A Helical Minibinder on the Surface of a Bacterial HD Domain Protein

The surface covered by the binder, on a bacterial HD domain-containing protein, was built from several helices and the loops beside them. It mixed tyrosine and histidine rings with small nonpolar patches and scattered charges. The starting design, a minibinder of 68 residues, laid three helices against it.

Target sequence: MKRSVFIATIIKQMADYDKGSPKHINHFLKVFSYARTIGILEGLDKKNMLILETAAVLHDIGINVSKEKYDSSAGHYQELEGPPIAKEMLKKLGASDSLIHRVCYLIGHHHTYSAIEGMDYQILVEADFLVNCDEEQMTPEQIATVRSKYFRTKTGKRLLDDLFPPEPKETDPEPTEA

Starting binder sequence: MLTAKEFQTKLDALRFDYMDKVYGPDASLSKEEIAEARKKYLKDLQALEKQYPGDHNEAALIHAEANQ

Predicted complex (target, then binder):
């Protein structure tokens, strides 16, 4: 199966899985777009790009089950429940064992930020934050903290700054200019 | 009772231990061993949650750390 057809098929199947939830479907499409952009511009090879794009589409697959089982969407429940669902979907599509293994690892860590290992994992975390900073209505303080602690790539940092430009100096006399 | 940072540190230790056993590059557990590890992990997660009175969601934990 061609890589482009494989990714399109995963997108369609994840959209079917999230049927009726435009918020969830639009979320993973945004994360996918940011992850692909960062990965390409940071020079990831084809193998790591396939891992990253697949994980970006599937990363939130555990949300619905987490809410059903635990009445919670906390990251540690999503990380527990998501990988088995993603594994089953990818096996049906004939994905290699190595792709399934790494994608499940990324899904199982996508809210765990203390020991990011590998550029696929790093970029997924950055792409997810690019979307979540807006969707969770994070304050400029929270965004600055996220940037400082979790962003490492030049591309990810630039995208974050474009989305949420740094505030001008506090002492500028803007009110008197009106 | 734990601070947001202490909770996150202990939580991450539990997450990495479980996920490396099941999905790490050297993972070798049988289906039965995975089921047992999953039961233990869930039990440990829920015990840890009782030690932190704040919200367990990631956005809330980031906010709590930013205000320390």
């Amino acid at each position: 199966m061609k890589r482009s057809v494989f990714i399109a098929t995963i997108i369609k199947q994840m959209a079917d899985y999230d049927k009726g939830s435009p918020k969830h479907i639009n979320h993973f499409l945004k994360v996918f777009s940011y992850a692909r952009t960062i990965g390409i511009l940071e020079g990831l090879d084809k193998k790591n790009m396939l891992i990253l794009e697949t994980a970006a589409v599937l990363h939130d697959i555990g949300i619905n089950v987490s809410k059903e089982k635990y009445d919670s969407s906390a990251g540690h429940y999503q990380e527990l429940e998501g990988p088995p669902i993603a594994k089953e979907m990818l096996k049906k599509l004939g994905a290699s064992d190595s792709l399934i293994h790494r994608v499940c690892y990324l899904i199982g860590h996508h809210h765990t930020y203390s020991a990011i290992e590998g550029m696929d994992y790093q970029i997924l975390v950055e792409a997810d934050f690019l979307v979540n900073c807006d969707e969770e209505q994070m304050t400029p303080e929270q965004i600055a903290t996220v940037r400082s602690k979790y962003f490492r790539t030049k591309t990810g940092k630039r995208l974050l700054d474009d989305l949420f430009p740094p505030e001008p100096k506090e002492t500028d006399p803007e009110p008197t200019e009106a | 009772m734990l601070t947001a940072k202490e909770f996150q540190t202990k939580l991450d230790a539990l997450r990495f231990d479980y996920m490396d056993k099941v999905y790490g590059p050297d993972a070798s557990l049988s289906k039965e061993e995975i089921a047992e590890a999953r039961k233990k992990y869930l039990k440990d997660l829920q015990a840890l949650e009782k030690q932190y009175p704040g919200d367990h969601n990631e956005a809330a934990l980031i906010h709590a750390e930013a205000n320390q």

All structures and binding effects described here were model predictions, and experiments might show something different. Each candidate was made from, and compared with, the parent sequence, meaning the best design up to that point.

The first candidate carried I62F, in the binder's third helix, where isoleucine had rested against the target's Phe129 and Val146. It was predicted to bind about as tightly as the parent sequence. The new ring kept Val146 and exchanged Phe129 for Met138, while the binder's Asn57 lost its hydrogen bond to the backbone of target Ala74. One nonpolar contact had apparently replaced another, and the mutation was not kept.

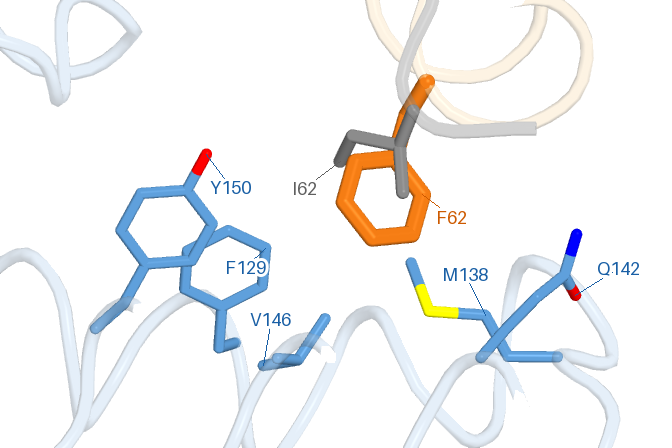
The I62F mutation near target Phe129, Met138 and Val146, with the old side chain in gray, the new one in orange and target residues in blue. Throughout, dashed lines are the polar contacts of just the one model drawn; the text follows the consensus of the predictions, so the two can differ.

The next candidate paired L45N and E49T in the second helix. Leu45 had packed against the target's His76, while Glu49 had hydrogen-bonded to His76 and Tyr77 and leaned on the tyrosine. Predicted binding was weaker. Asn45 formed a hydrogen bond to His76, but Thr49 hardly reached either ring, and the contacts of the nearby binder loop shifted. The new bond may not have made up for the lost packing and the glutamate's reach.

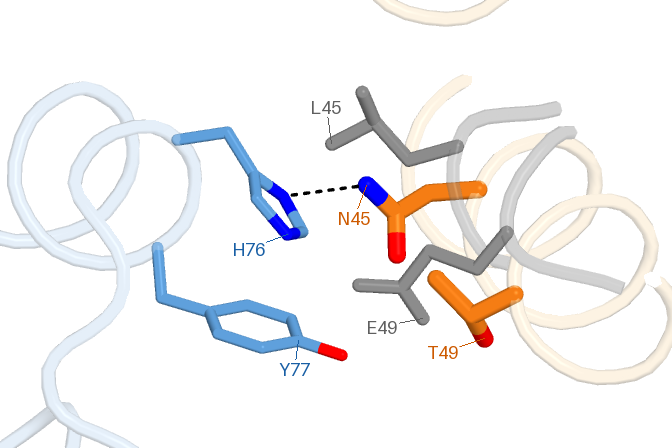
L45N and E49T beside the target's His76 and Tyr77.

R15D and L42V were tested together. Arg15, in the first helix, had formed a salt bridge with the target's Glu79 and hydrogen bonds to Thr112 and the backbone of His111. Leu42, in the second, had lain against target Tyr70 and Tyr77. This candidate was predicted to bind more weakly, and it could not be placed reliably on the target. Aspartate would bring a negative charge toward Glu79 and valine would shorten a packing side chain, so either could have contributed.

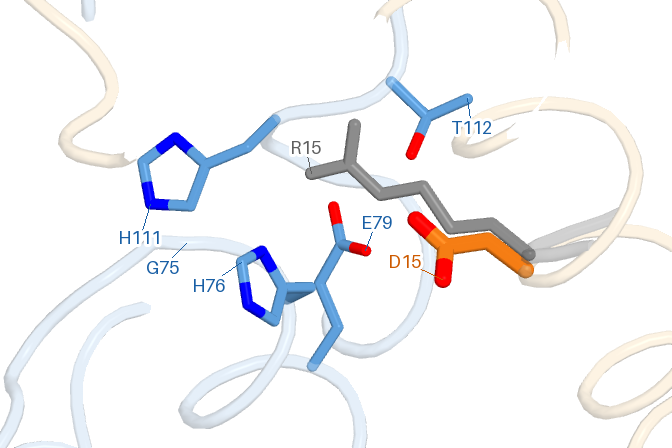
R15D with the target's Glu79, His111 and Thr112.

L42W alone replaced the leucine that lay against the target's Tyr70 and Tyr77. The result was predicted to bind more weakly. With no dependable model of the complex, the reason remained uncertain, although a rigid indole may have been too large for the space beside the tyrosines.

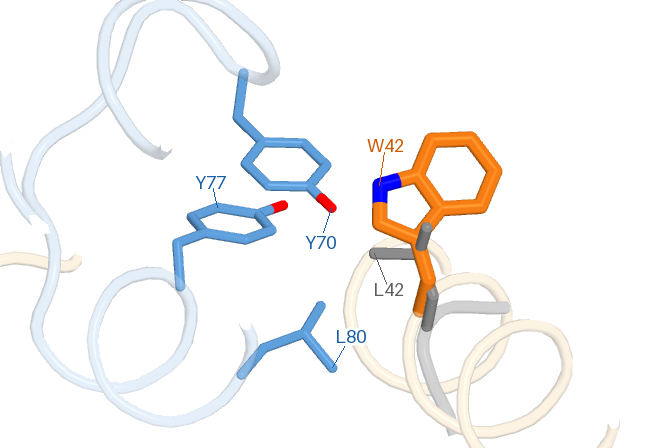
L42W among target residues Tyr70, Tyr77 and Leu80.

Another candidate combined R15K, at the arginine paired with target Glu79, and L45K, at the leucine resting on target His76. It was predicted to bind far more weakly, and its position on the target was unresolved. Lysine preserves charge but lacks the flat guanidinium group that lets arginine donate hydrogen bonds in several directions. At position 45 it also put a charge into a packing site, and the two effects could not be separated.

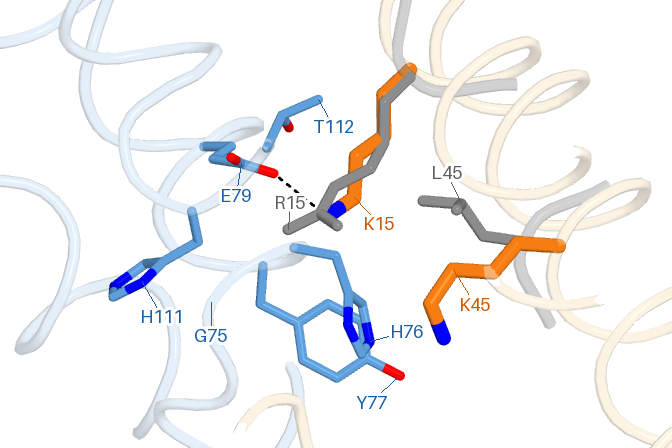
R15K and L45K with the target's His76, Glu79, His111 and Thr112.

R15S came with Y23R, both in the first helix. Besides Arg15 and its bonds to the target, this changed a tyrosine that had nestled against target Pro83, Cys104 and Tyr105, its backbone hydrogen-bonded to His101. The prediction was for much weaker binding, and no trustworthy arrangement emerged. Serine was probably too short to replace arginine, while a charged chain may have suited the tyrosine's largely nonpolar patch poorly.

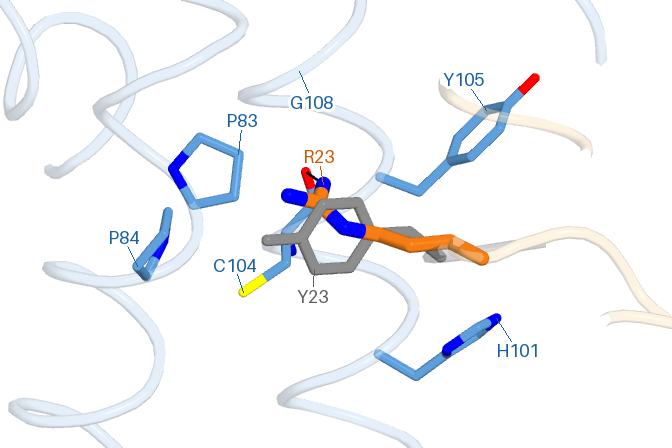
Y23R near the target's Pro83, His101, Cys104 and Tyr105.

L11F changed a first-helix leucine that packed on the target's His76. This candidate was expected to bind more weakly. Phe11 still touched His76, but the binder's Met19 lost contact with target Glu79, and its Asn57 and Glu58 lost hydrogen bonds to the backbone of Ala74 and Gly75. The larger ring may have disturbed the fit, though the contacts did not establish a cause.

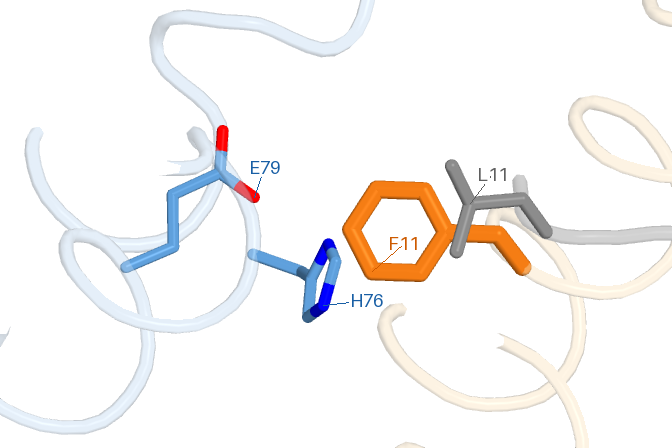
L11F beside the target's His76 and Glu79.

N67R altered a residue near the end of the third helix that had no lasting contact with the target. Predicted binding was essentially unchanged. Arg67 found no stable partner either, which suggested that the position lay outside the working interface, and the parent sequence stayed as it was.

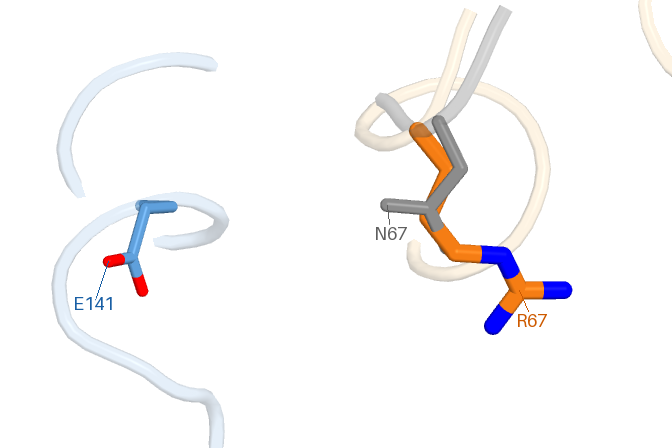
N67R and the target's Glu141.

N57T fell in the loop before the third helix, where asparagine had hydrogen-bonded to the backbone of target Ala74. The candidate was predicted to bind about as tightly as its parent and was not adopted. Thr57 only grazed the target's Ser73 and Ala74, so the original bond seemed to contribute little.

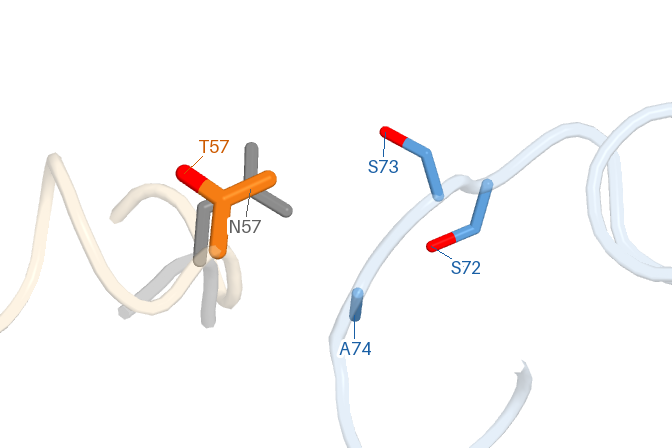
N57T next to the target's Ser72, Ser73 and Ala74.

Y41K and Q46M both lay in the second helix. Tyr41 had covered the target's Leu80, whereas Gln46 had only brushed its Tyr70 and Tyr77. Together they were predicted to weaken binding. Met46 gained packing against Tyr70, but Lys41 scarcely met Leu80, and binder Met19 lost its contact with Glu79. Uncovering the leucine plausibly cost more than the methionine returned.

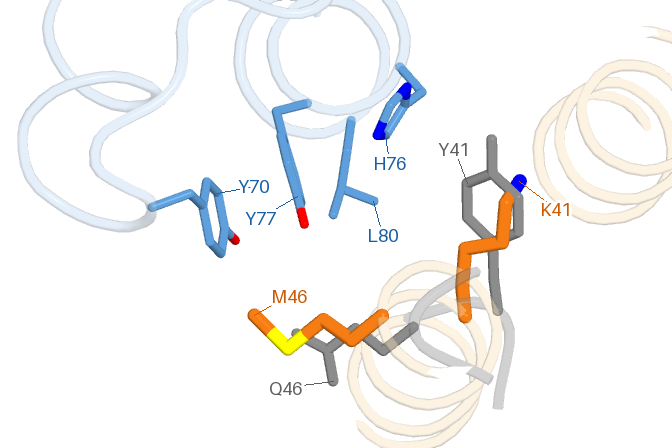
Y41K and Q46M with target residues Tyr70, Tyr77 and Leu80.

R15M and L45F again changed the binder's partners for target Glu79 and His76, respectively. The pair was predicted to bind more weakly, with no reliable bound structure to inspect. Methionine has much of arginine's length but cannot form its salt bridge, and phenylalanine may have crowded His76.

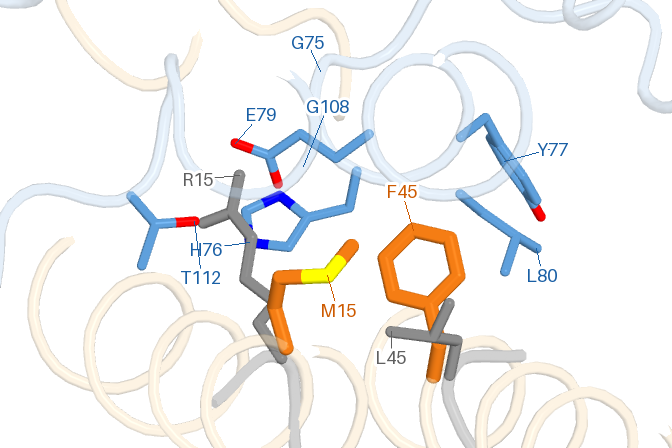
R15M and L45F near the target's His76, Glu79 and Thr112.

R15M was also tried with R38Y. Arg15 had linked the target's Glu79, His111 and Thr112. Arg38, in the second helix, had formed a salt bridge with target Glu81 and both packed on Leu80 and bonded to its backbone, although it sat near the like charge of Lys69. Weaker binding was predicted. Met15 packed on His76 and Glu79, while Tyr38 hydrogen-bonded to Lys69 and Glu81 and lay against Leu80. These new contacts, and relief from the nearby like charge, apparently did not compensate for giving up the salt bridges.

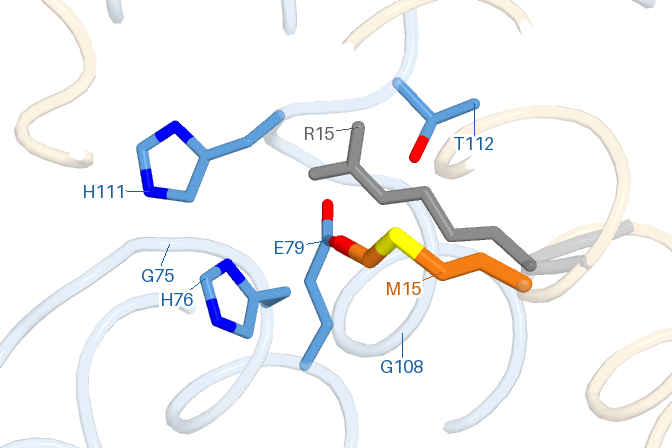
R15M with the target's His76, Glu79, His111 and Thr112.

L11H and E49H placed histidines where Leu11 had packed on target His76 and Glu49 had hydrogen-bonded to His76 and Tyr77. This candidate was predicted to bind far more weakly, and its placement was too uncertain to assign contacts. Histidine is more polar than leucine and less flexible than glutamate, so both ways of engaging His76 may have suffered.

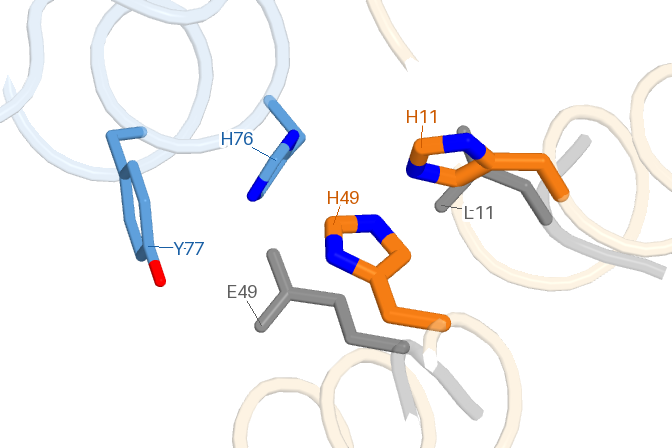
L11H and E49H around the target's His76 and Tyr77.

Y23F removed the hydroxyl from the ring lying on target Pro83, Cys104 and Tyr105. It came with E65Q, at a third-helix glutamate that had formed a salt bridge with target Lys149. The candidate was computed to bind more weakly. Phe23 kept the ring's packing but not the backbone bond to His101, and Gln65 made no persistent contact. The lost charge pair was a plausible cause, although a role for the hydroxyl could not be excluded.

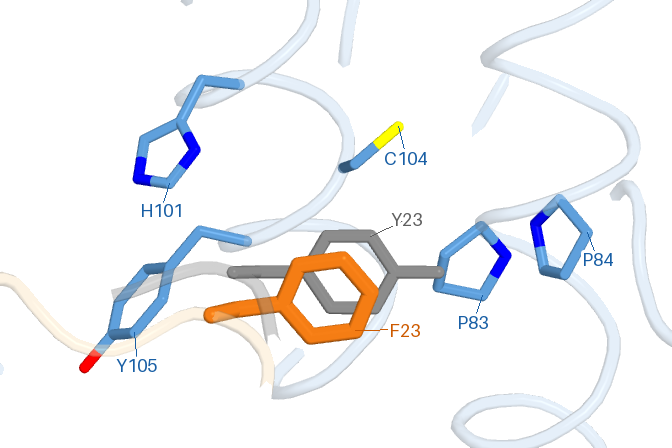
Y23F against the target's Pro83, His101, Cys104 and Tyr105.

Y23L and N57Q changed the same packed tyrosine and the loop asparagine bonded to target Ala74. Binding was predicted to be weaker, and no convincing complex was obtained. Since position 57 had tolerated threonine, suspicion fell on the loss of the broad aromatic face at position 23, but glutamine had not been tested alone.

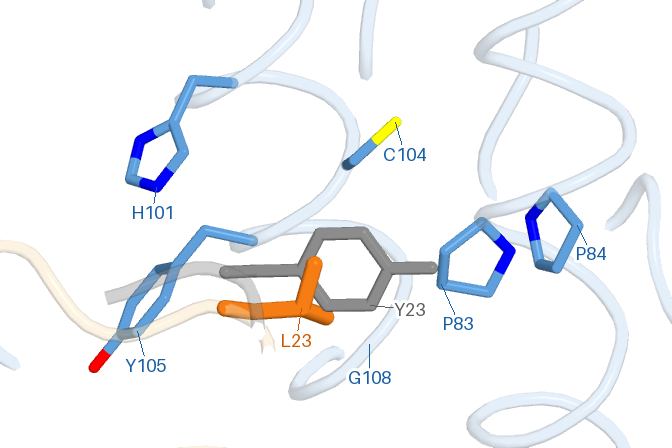
Y23L near the target's Pro83, Cys104 and Tyr105.

H56F changed a loop histidine that had made only glancing contact with the target's Ala74 and His76. The candidate was predicted to bind more tightly and became the parent sequence. Phe56 itself had no consistent target contact, although the binder's Ile62 and Ala66 now packed on target Gln142. Binder Met19, Asn57 and Glu58 lost the same contacts as with L11F, so those losses did not by themselves determine the outcome. A change in how the loop seated the third helix was possible, but the contacts left the gain unexplained.

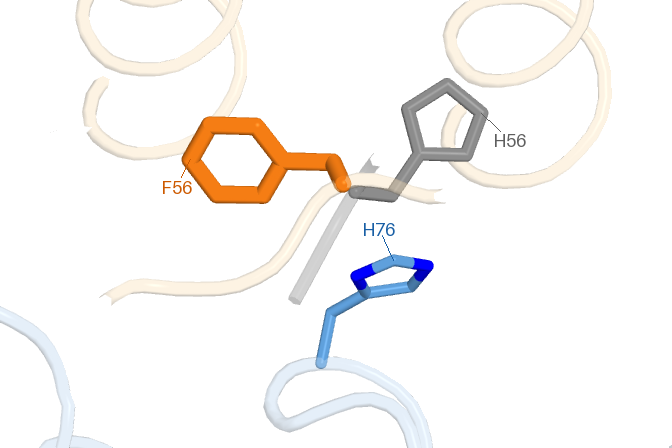
H56F and the target's His76.

On this background, Q8K and F16Y were introduced in the first helix. Gln8 had scarcely reached target His111, and Phe16 had packed against His109, Thr112 and Ala115. This candidate was predicted to bind far more tightly, and both mutations were kept. Lys8 hydrogen-bonded to the backbone of His111. Tyr16 preserved the ring's packing and added hydrogen bonds to Tyr121 and the backbone of Ala115. Elsewhere, binder Phe56 settled on His76, Glu58 bonded to Tyr113 and Ala59 met Glu136, while packing on Gln142 and Val146 was lost. Adding polar anchors to an intact packing site probably helped, though neither mutation could be credited alone.

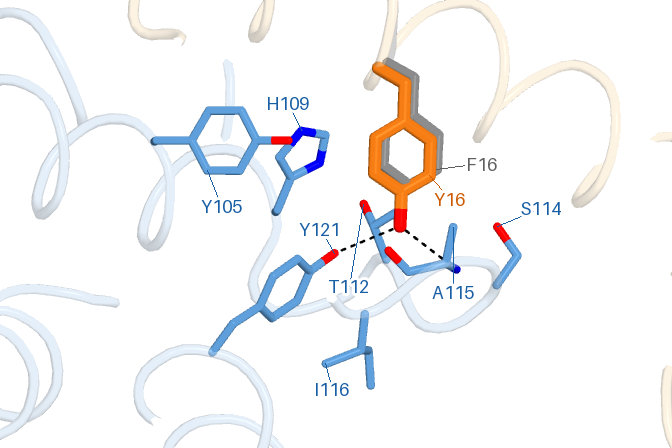
F16Y with the target's His109, Thr112, Ala115 and Tyr121.

The best design overall therefore carried Q8K, F16Y and H56F. It was predicted to bind far more tightly than the starting design, and its interface was modelled with confidence.

Final binder sequence: MLTAKEFKTKLDALRYDYMDKVYGPDASLSKEEIAEARKKYLKDLQALEKQYPGDFNEAALIHAEANQ

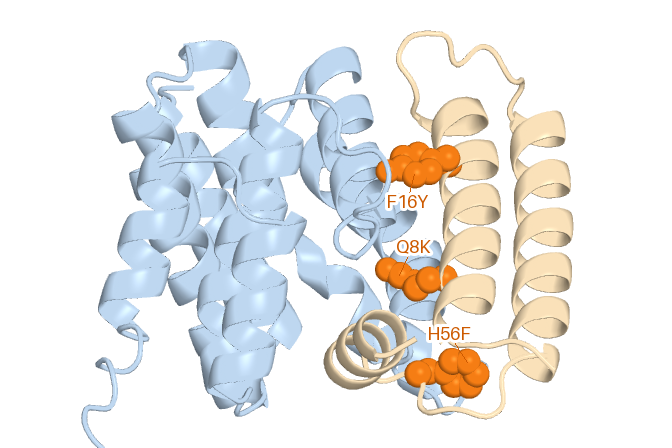
The whole final complex, with the target in pale blue, the binder in pale orange and the side chains that differ from the start as orange spheres.

On this target, the predictions favored a first helix that combined packing with well-placed hydrogen bonds. Binder Arg15 paired with target Glu79, Lys8 and Asp12 engaged the His111 to Ser114 loop, and Tyr16 offered both a ring and a hydroxyl to the site around Ala115 and Tyr121. Binder Met19 and Tyr23 covered the patch around target Tyr105. Around the target's Tyr70, His76, Tyr77 and Leu80, the preferred binder residues were leucines at 11, 42 and 45, tyrosine at 41, phenylalanine at 56 and glutamate at 49, with Arg38 reaching Glu81. Positions 57, 62 and 67 tolerated the single substitutions tried.

The predictions argued against large aromatic rings at positions 11 and 42, and against polar or charged replacements for packing residues. Every candidate that gave up Arg15, Tyr23, Leu45 or Glu49 was also predicted to bind more weakly, though each carried a second mutation, so their individual importance remained an inference.